# Tuning a minibinder against an Anatolevirus tail assembly chaperone

The target is a tail assembly chaperone from Anatolevirus, possibly a single domain of it.

Target sequence: MAMATKTDKTDEYDFDAWSDSDEEKAIEAVATSIKVPHIIVENSFVGRFPSGQIVKVPLRVPVEIADIADQETNPVDQLRAILDKLGDKKATETILSQGLLETVAFANSYFMTIQKIAGASLPQSSGPLA

The binder is a 93-residue minibinder, which at first has no reliably modelled position on the target.

Starting binder: SREELRRRAESLRERFRKRRRYFRELREKEGRPFSYEEFKRFLKEALSEVGLAEPFRLTDEQYEQLYLAARFDIDWFVDEFERFLDRFVEAHA

Co-folded model of the target and the binder:
């Protein structure tokens, strides 16, 4: 029995064989593996990162906190500004220790949830007008 | 009537689209986003002027939630409100 060493084939990269199809498949596989599942508990958005760490963010944010986050254009920076202003040092530090793509996914999910809540807060179309 | 309701909804859509442009210009030219008070005043006045203030009476919490979402994405707010108006007109047909 020949015992193959860990150095035999693991460090070789074939840059010349890489196709657009290979890239599309690899990107999709990475995107699928980057997940931050979340739940909603009362007024809290709760996400679990691949590290096992939990981040909890309030869904009701004081208006003055939202106004101060006005210079940020992307969801990650907006979320970080909100958490920093709320004084949640643990949540801020936890997010900063996570992968960038996981943090983007978490922040996008959070703001999409904010949008869904806001839309559900609009008056019911079947109200007293009928 | 359904026709009158549709006219009010169309008027409201145009007001929202004009306000979206104004808020974008405010950010671009003055370096500041719209505030909660600007947003709340606009929404209340727009609903009142088209005769929809009573059916769409919003609580302070609802104004705050809409503001937070609109601050994140003003295009979402305009689009969502237009979809809401479509559902509202349809339900009263």
């Amino acid at each position: 029995m020949a015992m193959a060493t860990k150095t035999d084939k693991t460090d070789e990269y074939d840059f010349d064989a890489w196709s657009d199809s290979d890239e599309e498949k690899a990107i999709e596989a990475v995107a699928t593996s980057i997940k931050v599942p979340h739940i909603i508990v009362e007024n809290s958005f709760v996400g679990r990162f691949p590290s096992g760490q939990i981040v909890k963010v309030p869904l009701r944010v004081p208006v003055e906190i939202a106004d101060i986050a006005d210079q940020e254009t992307n969801p990650v920076d907006q979320l970080r500004a909100i958490l920093d202003k709320l004084g949640d040092k643990k949540a801020t530090e936890t997010i900063l220790s996570q992968g960038l793509l996981e943090t983007v996914a978490f922040a996008n999910s959070y703001f999409m949830t904010i949008q869904k809540i806001a839309g559900a807060s609009l008056p019911q179309s079947s109200g007293p007008l009928a | 009537s359904r026709e009158e309701l549709r006219r009010r909804a169309e008027s409201l859509r145009e007001r929202f689209r004009k306000r979206r442009r104004y808020f974008r210009e405010l950010r671009e030219k003055e370096g500041r986003p719209f505030s909660y008070e600007e947003f709340k005043r606009f929404l209340k006045e727009a609903l009142s002027e088209v005769g929809l203030a009573e059916p769409f009476r919003l609580t302070d919490e609802q104004y705050e939630q809409l503001y937070l979402a609109a601050r994140f994405d003003i295009d979402w707010f305009v689009d969502e409100f237009e979809r809401f108006l479509d559902r509202f007109v349809e339900a009263h047909a």

The site spans two stretches of the target, roughly Leu59 to Ile82 and Phe111 to Leu129, each mixing helix and loop. Every structure here is computed, and every effect on binding is a judgement from modelling, not a measurement. Each candidate mutates the best design so far and is compared with it.

## 1. Ser35Thr and Glu54Lys

How do Ser35Thr and Glu54Lys affect recognition of the target?

Prediction: Recognition improves.

The binder now settles into a pose. Both positions lie in loops: Thr35 makes no lasting contact, and Lys54 only grazes the target's Pro128. These contacts do not explain the gain. Both mutations are carried forward.

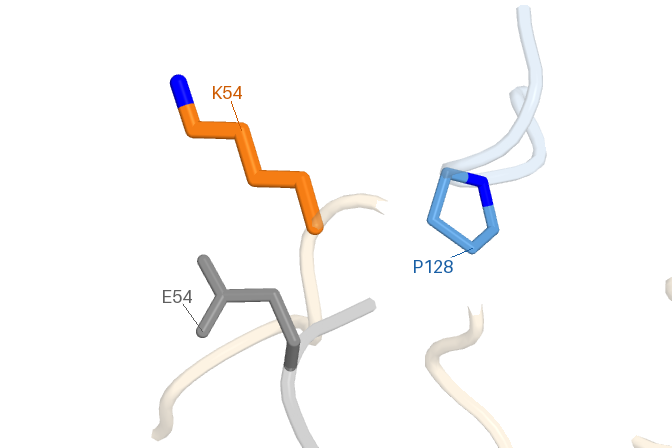
Glu54Lys near target Pro128, with the old binder laid onto the new pose, the old side chain gray, the new one orange and target residues blue. Only one of the repeated predictions is pictured each time, with dashes for its possible hydrogen bonds; a bond that most other predictions lack is treated as absent in the text.

## 2. Glu61Gly, Leu66Phe and Asp73Glu

Do Glu61Gly, Leu66Phe and Asp73Glu hurt or help binding?

Prediction: They hurt badly.

No dependable pose remains. Beforehand, in binder helix 3, Glu61 forms a salt bridge with target Arg60, and Leu66 rests on target Ala118, Ser121 and Leu122. The binder's loop residue Asp73 brushes target Gln115. Losing the charge pair or crowding the leucine's space could each be responsible.

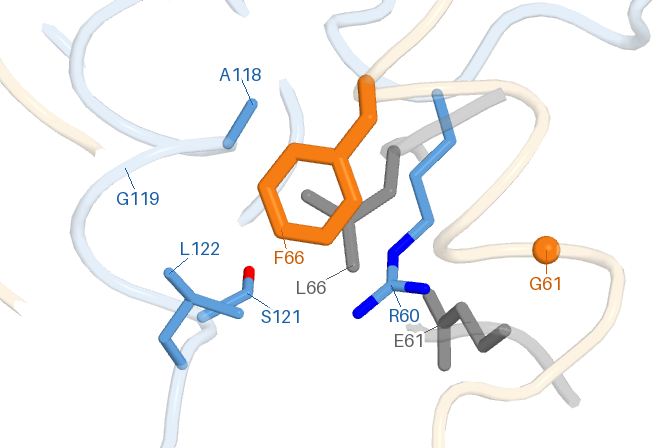
Leu66Phe and Glu61Gly with target Arg60, Ala118, Ser121 and Leu122.

## 3. Tyr67His and Ala69Thr

What is the binding consequence of Tyr67His with Ala69Thr?

Prediction: Greatly reduced binding.

The model can no longer place the binder with confidence. In helix 3, the original Tyr67 covers target Val63, while Ala69 sits lightly against target Ile114, Gln115 and Ala118. Histidine offers less hydrophobic surface and threonine adds a branch, so either might spoil the fit.

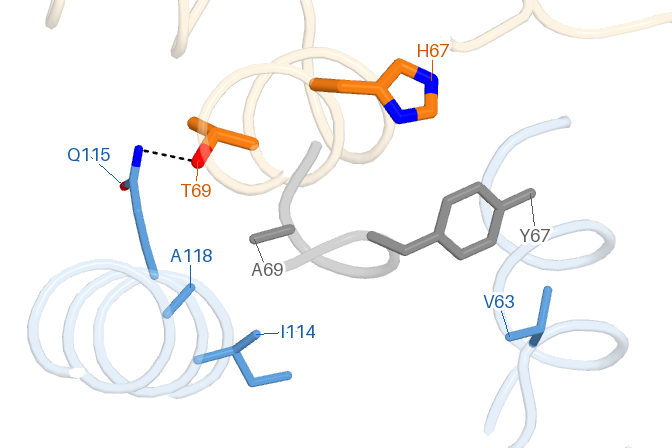
Ala69Thr and Tyr67His with target Val63, Ile114, Gln115 and Ala118.

## 4. Tyr67Lys

Does Tyr67Lys strengthen or weaken binding?

Prediction: It weakens binding sharply.

This mutation alone leaves the pose uncertain. A flexible, charged lysine is probably a poor substitute for the broad ring lying on target Val63. The binder keeps Tyr67.

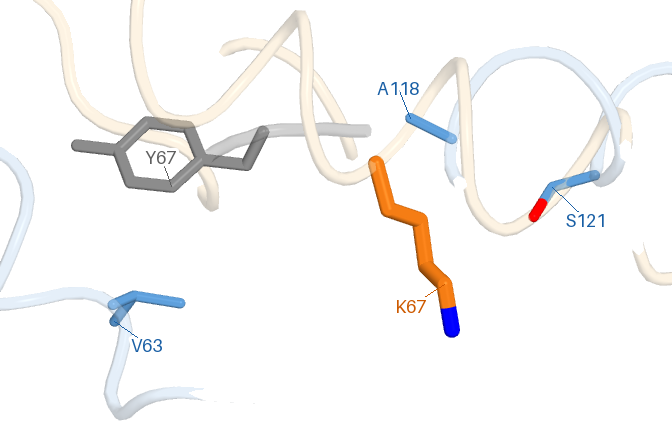
Tyr67Lys laid onto the earlier design's pose, with target Val63, Ala118 and Ser121.

## 5. Phe56Ile

Is Phe56Ile a gain or a loss for binding?

Prediction: Seemingly a large gain.

In a binder loop, Phe56 lies against target Pro123, Gly127 and Pro128, whereas isoleucine keeps only Pro123. Binder Arg87 gains a hydrogen bond to that proline's backbone, and binder His92 leaves target Leu129. The smaller side chain may let the target's end loop settle more comfortably. Ile56 is carried forward.

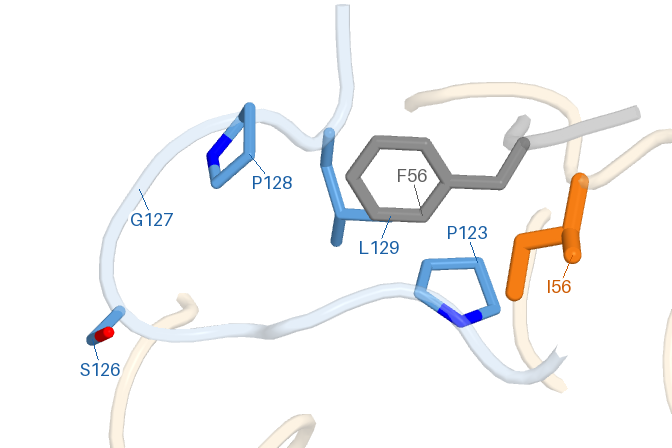
Phe56Ile with target Pro123 and Ser126 to Leu129.

## 6. Pro55Lys and Phe84Tyr

What is the binding verdict on Pro55Lys with Phe84Tyr?

Prediction: Unfavorable, with weaker binding.

Loop position 55 goes from no lasting contact to grazing target Leu129. In helix 4, Tyr84 keeps phenylalanine's contacts with target Leu122 and Pro123 and adds a hydrogen bond to the proline's backbone. However, the pose shifts, binder Arg27 loses its salt bridge to target Asp70, and binder Ile56 leaves Pro123. The new bond may not repay the rearrangement.

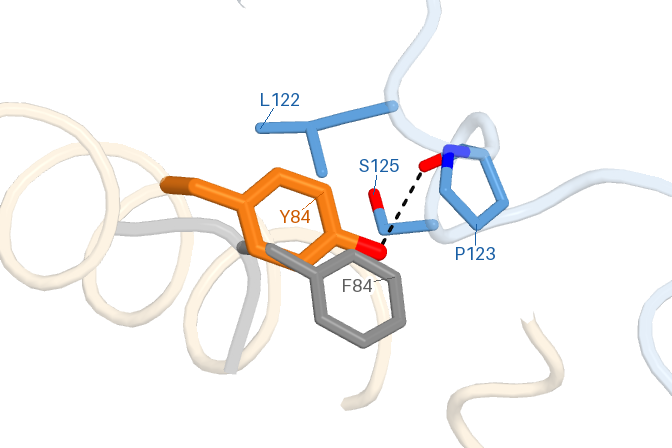
Phe84Tyr with target Leu122, Pro123 and Ser125.

## 7. Gln65Trp

How does Gln65Trp affect recognition?

Prediction: Recognition looks essentially the same.

In helix 3, Gln65 touches target Ala118, while tryptophan also reaches target Leu59, Arg60, Ile114 and Ile117. Meanwhile binder Glu64 and Leu68 lose target Val63 and Ala66, respectively. The large ring appears to trade some contacts for others, and Gln65 stays.

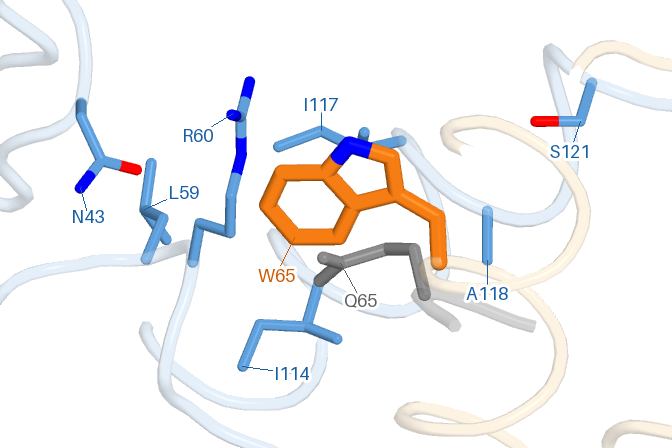
Gln65Trp with target Leu59, Arg60, Ile114, Ile117 and Ala118.

## 8. Leu68Tyr, Phe72Arg and Glu80Arg

Do Leu68Tyr, Phe72Arg and Glu80Arg hurt or help?

Prediction: They hurt binding severely.

The binder loses its defined position. Originally, its Leu68 meets target Val61, Ile65 and Ala66, and its Phe72 nestles among target Ile68, Ala69, Gln78 and Phe111. Glu80, in helix 4, touches target Gly119. Putting a charge into the largely hydrophobic site at 72 is a plausible cause, though not an isolated one.

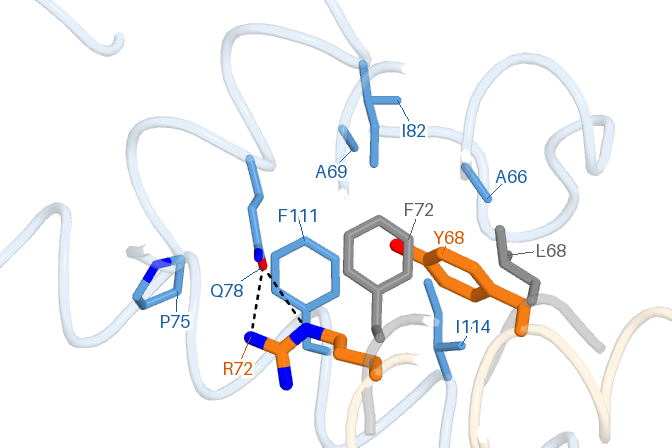
Phe72Arg and Leu68Tyr with target Ala66, Ala69, Gln78, Ile82 and Phe111.

## 9. Glu25Arg and Phe72Ile

What follows for binding from Glu25Arg with Phe72Ile?

Prediction: Much reduced binding.

Position 25, in helix 1, has no persistent target contact either way. Ile72 retains target Phe111 but loses target Ile68, Ala69 and Gln78. This suggests that the site needs the ring's size and shape as well as its hydrophobicity, although Arg25 could contribute indirectly.

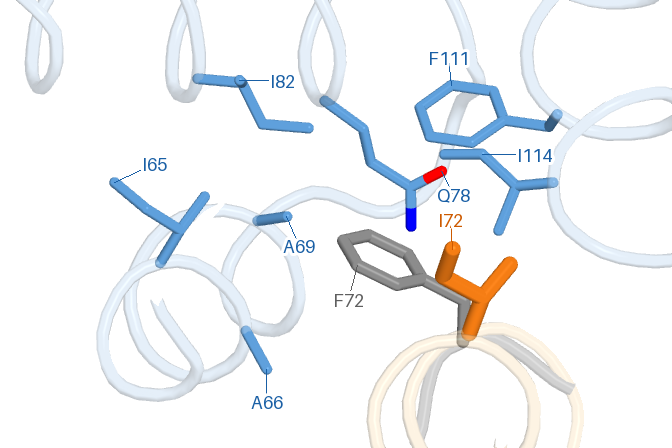
Phe72Ile with target Ala69, Gln78, Ile82 and Phe111.

## 10. Gln62Leu and Gln65Gly

Do Gln62Leu and Gln65Gly strengthen or weaken binding?

Prediction: They weaken it greatly.

In helix 3, Leu62 adds target Ala118 to the existing contact with target Ser121, while Gly65 only skims target Ile114 and Ala118. The pose moves, and binder Glu61 loses its salt bridge to target Arg60. Glycine may loosen the helix, or leucine may nudge it out of place.

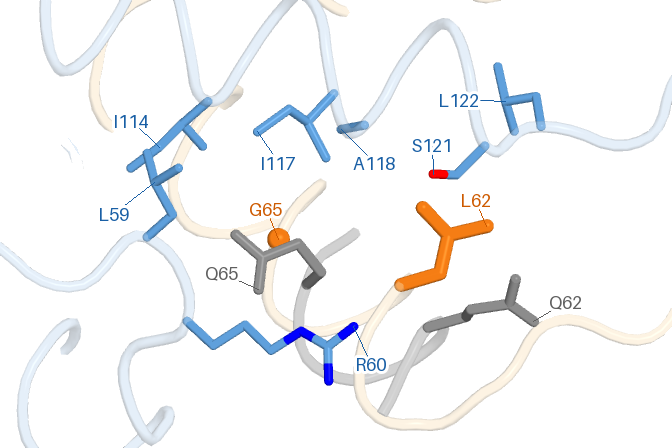
Gln65Gly and Gln62Leu with target Arg60, Ile114, Ala118 and Ser121.

## 11. Lys54Glu, Pro55Lys and Gln62Ala

Are Lys54Glu, Pro55Lys and Gln62Ala a gain or a loss?

Prediction: Seemingly a gain.

Position 54 returns to glutamate and gives up faint contacts with target Leu129 and Ala130, while Lys55 grazes Leu129. Ala62 still meets target Ser121, with less bulk. Elsewhere, binder Arg27 and Pro33 gain target Gln71, and binder Thr35 gains target Asp67, although the Arg27 salt bridge and Ile56's contact disappear. The binder may sit better overall, but no single mutation can take the credit. All three are carried forward.

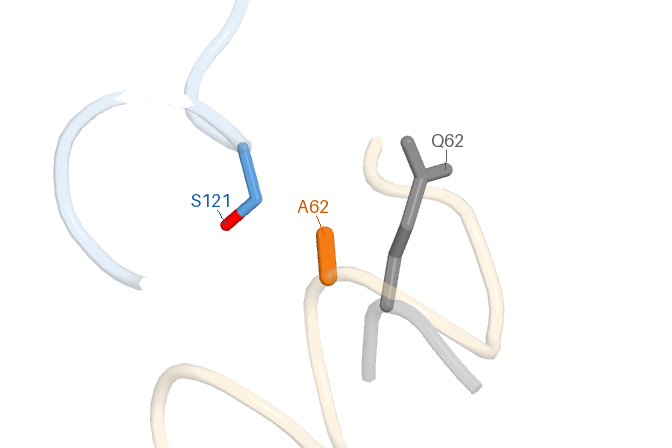
Gln62Ala beside target Ser121.

## 12. Arg57Pro, Glu80Val and Phe84Tyr

What is the verdict on Arg57Pro, Glu80Val and Phe84Tyr?

Prediction: Unfavorable, with far weaker binding.

In the binder's loop, Pro57 presses on target Pro123, which arginine only brushes. Val80 loses glutamate's light touch on target Gly119 and Leu122, and Tyr84 again hydrogen-bonds to Pro123's backbone. The newly gained contacts with target Gln71 and Asp67 vanish, perhaps outweighing these additions.

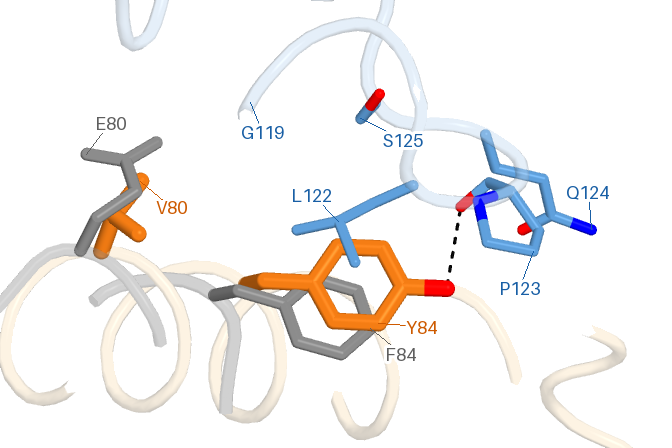
Phe84Tyr and Glu80Val with target Gly119, Leu122 and Pro123.

## 13. Leu66Arg, Phe72Tyr and Phe81Tyr

How do Leu66Arg, Phe72Tyr and Phe81Tyr affect recognition?

Prediction: Recognition suffers heavily.

No trustworthy pose emerges. In the best design so far, Leu66 and helix 4's Phe81 both contact target Leu122, and Phe72 fits against target Gln78, Ile82 and Phe111. Each mutation adds a charge or hydroxyl to a mostly hydrophobic contact, where burying it is probably costly.

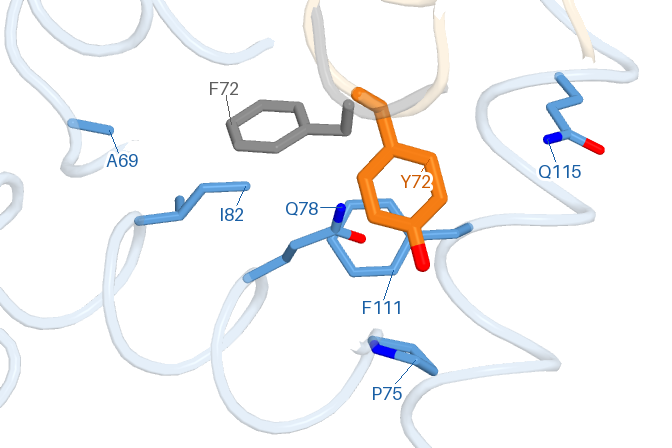
Phe72Tyr laid onto the earlier design's pose, with target Gln78, Ile82 and Phe111.

## 14. Gln65Trp, Ala69Leu and Arg71Met

Do Gln65Trp, Ala69Leu and Arg71Met hurt or help?

Prediction: They hurt binding greatly.

All three lie in helix 3. Trp65 spreads over the target as before, and Leu69 reaches target Phe111 as well as Gln115. Met71 contacts target Ala66, Asp67 and Asp70, with a backbone hydrogen bond to the last. Yet it cannot reproduce arginine's hydrogen bonds to the backbone of target Ala66 and Ala69, which may matter more than the extra packing.

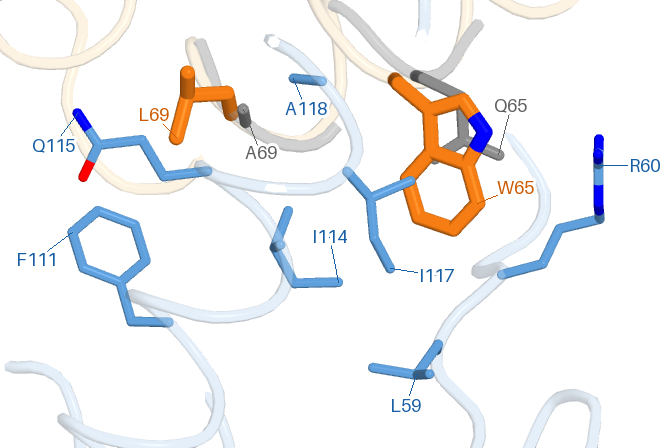
Gln65Trp and Ala69Leu with target Leu59, Phe111, Ile114, Gln115 and Ala118.

## 15. Arg71Met and Phe84Tyr

What is the binding consequence of Arg71Met with Phe84Tyr?

Prediction: Strongly reduced binding.

Met71 rests on target Asp67 and Asp70 without arginine's hydrogen bonds, while Tyr84 bonds to target Pro123. Binder Thr35 and Tyr36 let go of Asp67. Every candidate containing Tyr84 has fallen behind, but always alongside other mutations, so its own effect remains uncertain.

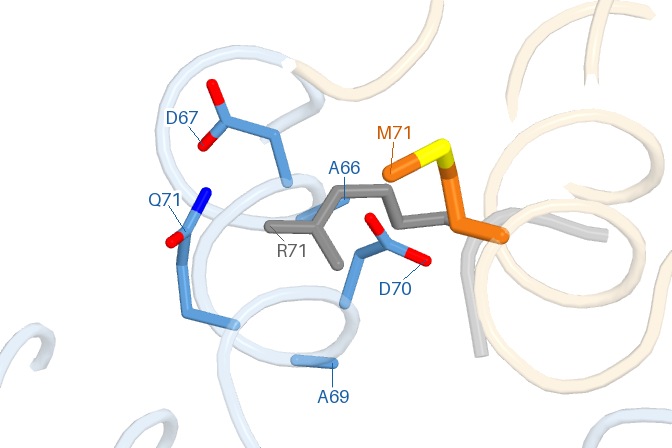
Arg71Met with target Ala66, Asp67, Ala69, Asp70 and Gln71.

## 16. Leu68Met

Does Leu68Met strengthen or weaken binding?

Prediction: It weakens binding substantially.

Leu68, in helix 3, spans target Val61 and Ile114. Methionine keeps Val61 but swaps Ile114 for target Ala66, and binder Asp73 loses its hydrogen bond to target Gln115. Leucine's branched shape seems better suited to joining the two stretches of the site.

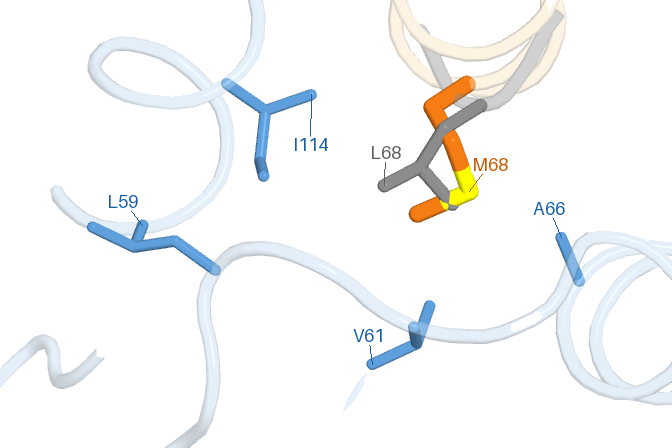
Leu68Met with target Leu59, Val61, Ala66 and Ile114.

## 17. Arg71Met

Is Arg71Met on its own a gain or a loss?

Prediction: Seemingly a large loss.

Methionine merely touches target Ala69, where arginine hydrogen-bonds to the backbone of both Ala66 and Ala69. Binder Pro33, Thr35 and Phe72 also lose contacts. Arg71 probably anchors this edge of the interface, and its removal could account for both earlier setbacks involving Met71.

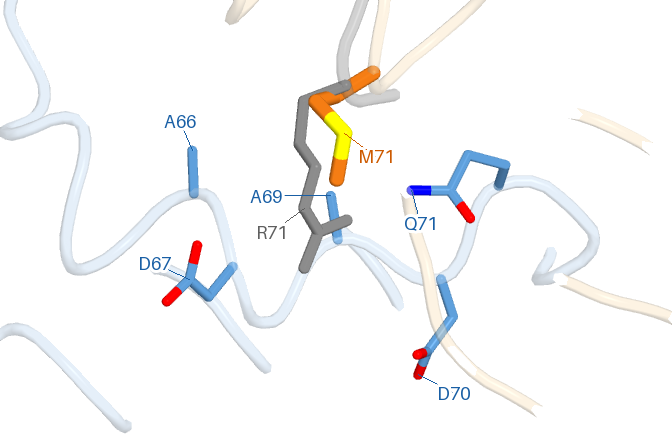
Arg71Met with target Ala66, Asp67, Ala69, Asp70 and Gln71.

## 18. Ala69Gly, Phe72Val and Phe84Asp

What is the verdict on Ala69Gly, Phe72Val and Phe84Asp?

Prediction: Unfavorable, with much weaker binding.

The binder's placement becomes unreliable. These mutations remove the methyl against target Gln115, shrink the ring against target Gln78, Ile82 and Phe111, and replace the ring on target Leu122 and Pro123 with a charge. Lost hydrophobic packing is the likely explanation.

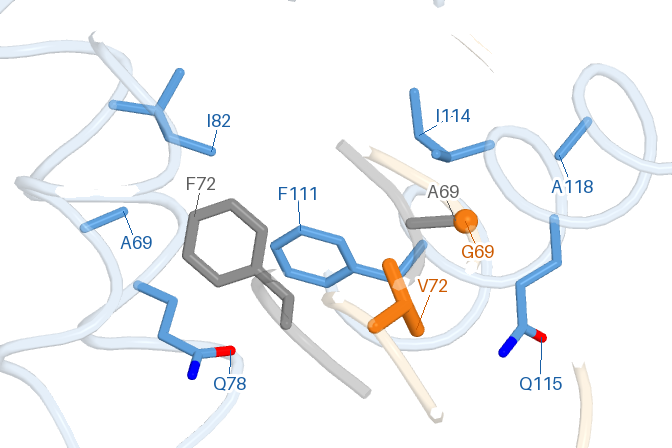
Phe72Val and Ala69Gly with target Gln78, Ile82, Phe111 and Gln115.

## 19. Glu64Asp

How does Glu64Asp affect recognition?

Prediction: Recognition suffers.

In helix 3, Glu64 lies against target Val63. Aspartate has the same charge but is one carbon shorter and makes no lasting contact. The binder's Arg27, Pro33 and Thr35 contacts also disappear. Reach, and perhaps glutamate's greater preference for helices, seems to count here.

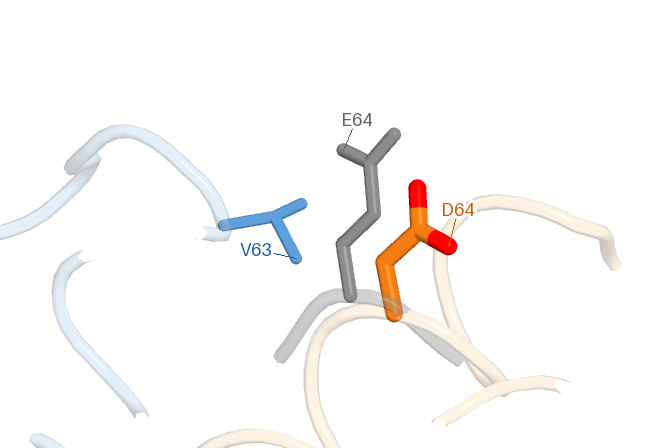
Glu64Asp beside target Val63.

## What this target wants

The best design overall is candidate 11, which carries Ser35Thr, Pro55Lys, Phe56Ile and Gln62Ala. Its interface is confidently modelled, and it is predicted to bind far better than the start.

Final binder: SREELRRRAESLRERFRKRRRYFRELREKEGRPFTYEEFKRFLKEALSEVGLAEKIRLTDEAYEQLYLAARFDIDWFVDEFERFLDRFVEAHA

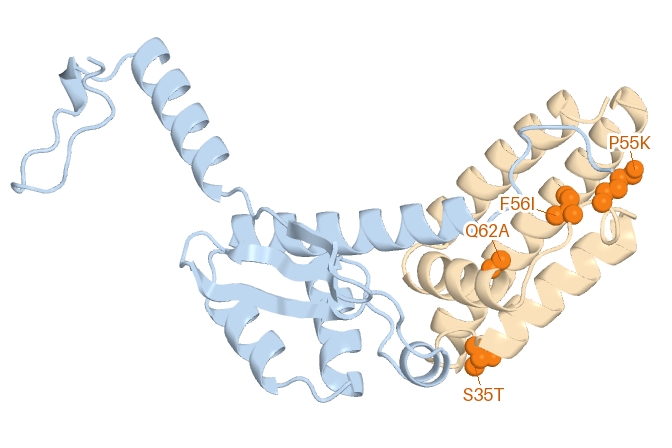
The whole final complex, with the target pale blue, the binder pale orange and side chains that differ from the start as orange spheres.

The predictions favor keeping binder helix 3 as the core of the interface. Single mutations support an aromatic Tyr67 and a long Glu64 on target Val63, a branched Leu68 between target Val61 and Ile114, and Arg71 donating hydrogen bonds to the target's backbone. Combined mutations suggest keeping Phe72 against target Gln78, Ile82 and Phe111, a small Ala69 by target Gln115, and hydrophobic Leu66, Phe81 and Phe84 around target Leu122.

At the margins, the predictions favor isoleucine over phenylalanine at binder position 56 and, less certainly, alanine at 62, while 65 tolerates tryptophan without benefit. They argue against adding polar groups to the hydrophobic contacts, shrinking the rings at 67, 72 and 84, and trading Arg71's hydrogen bonds for packing. An extra contact is no guarantee of better predicted binding, especially when it displaces others.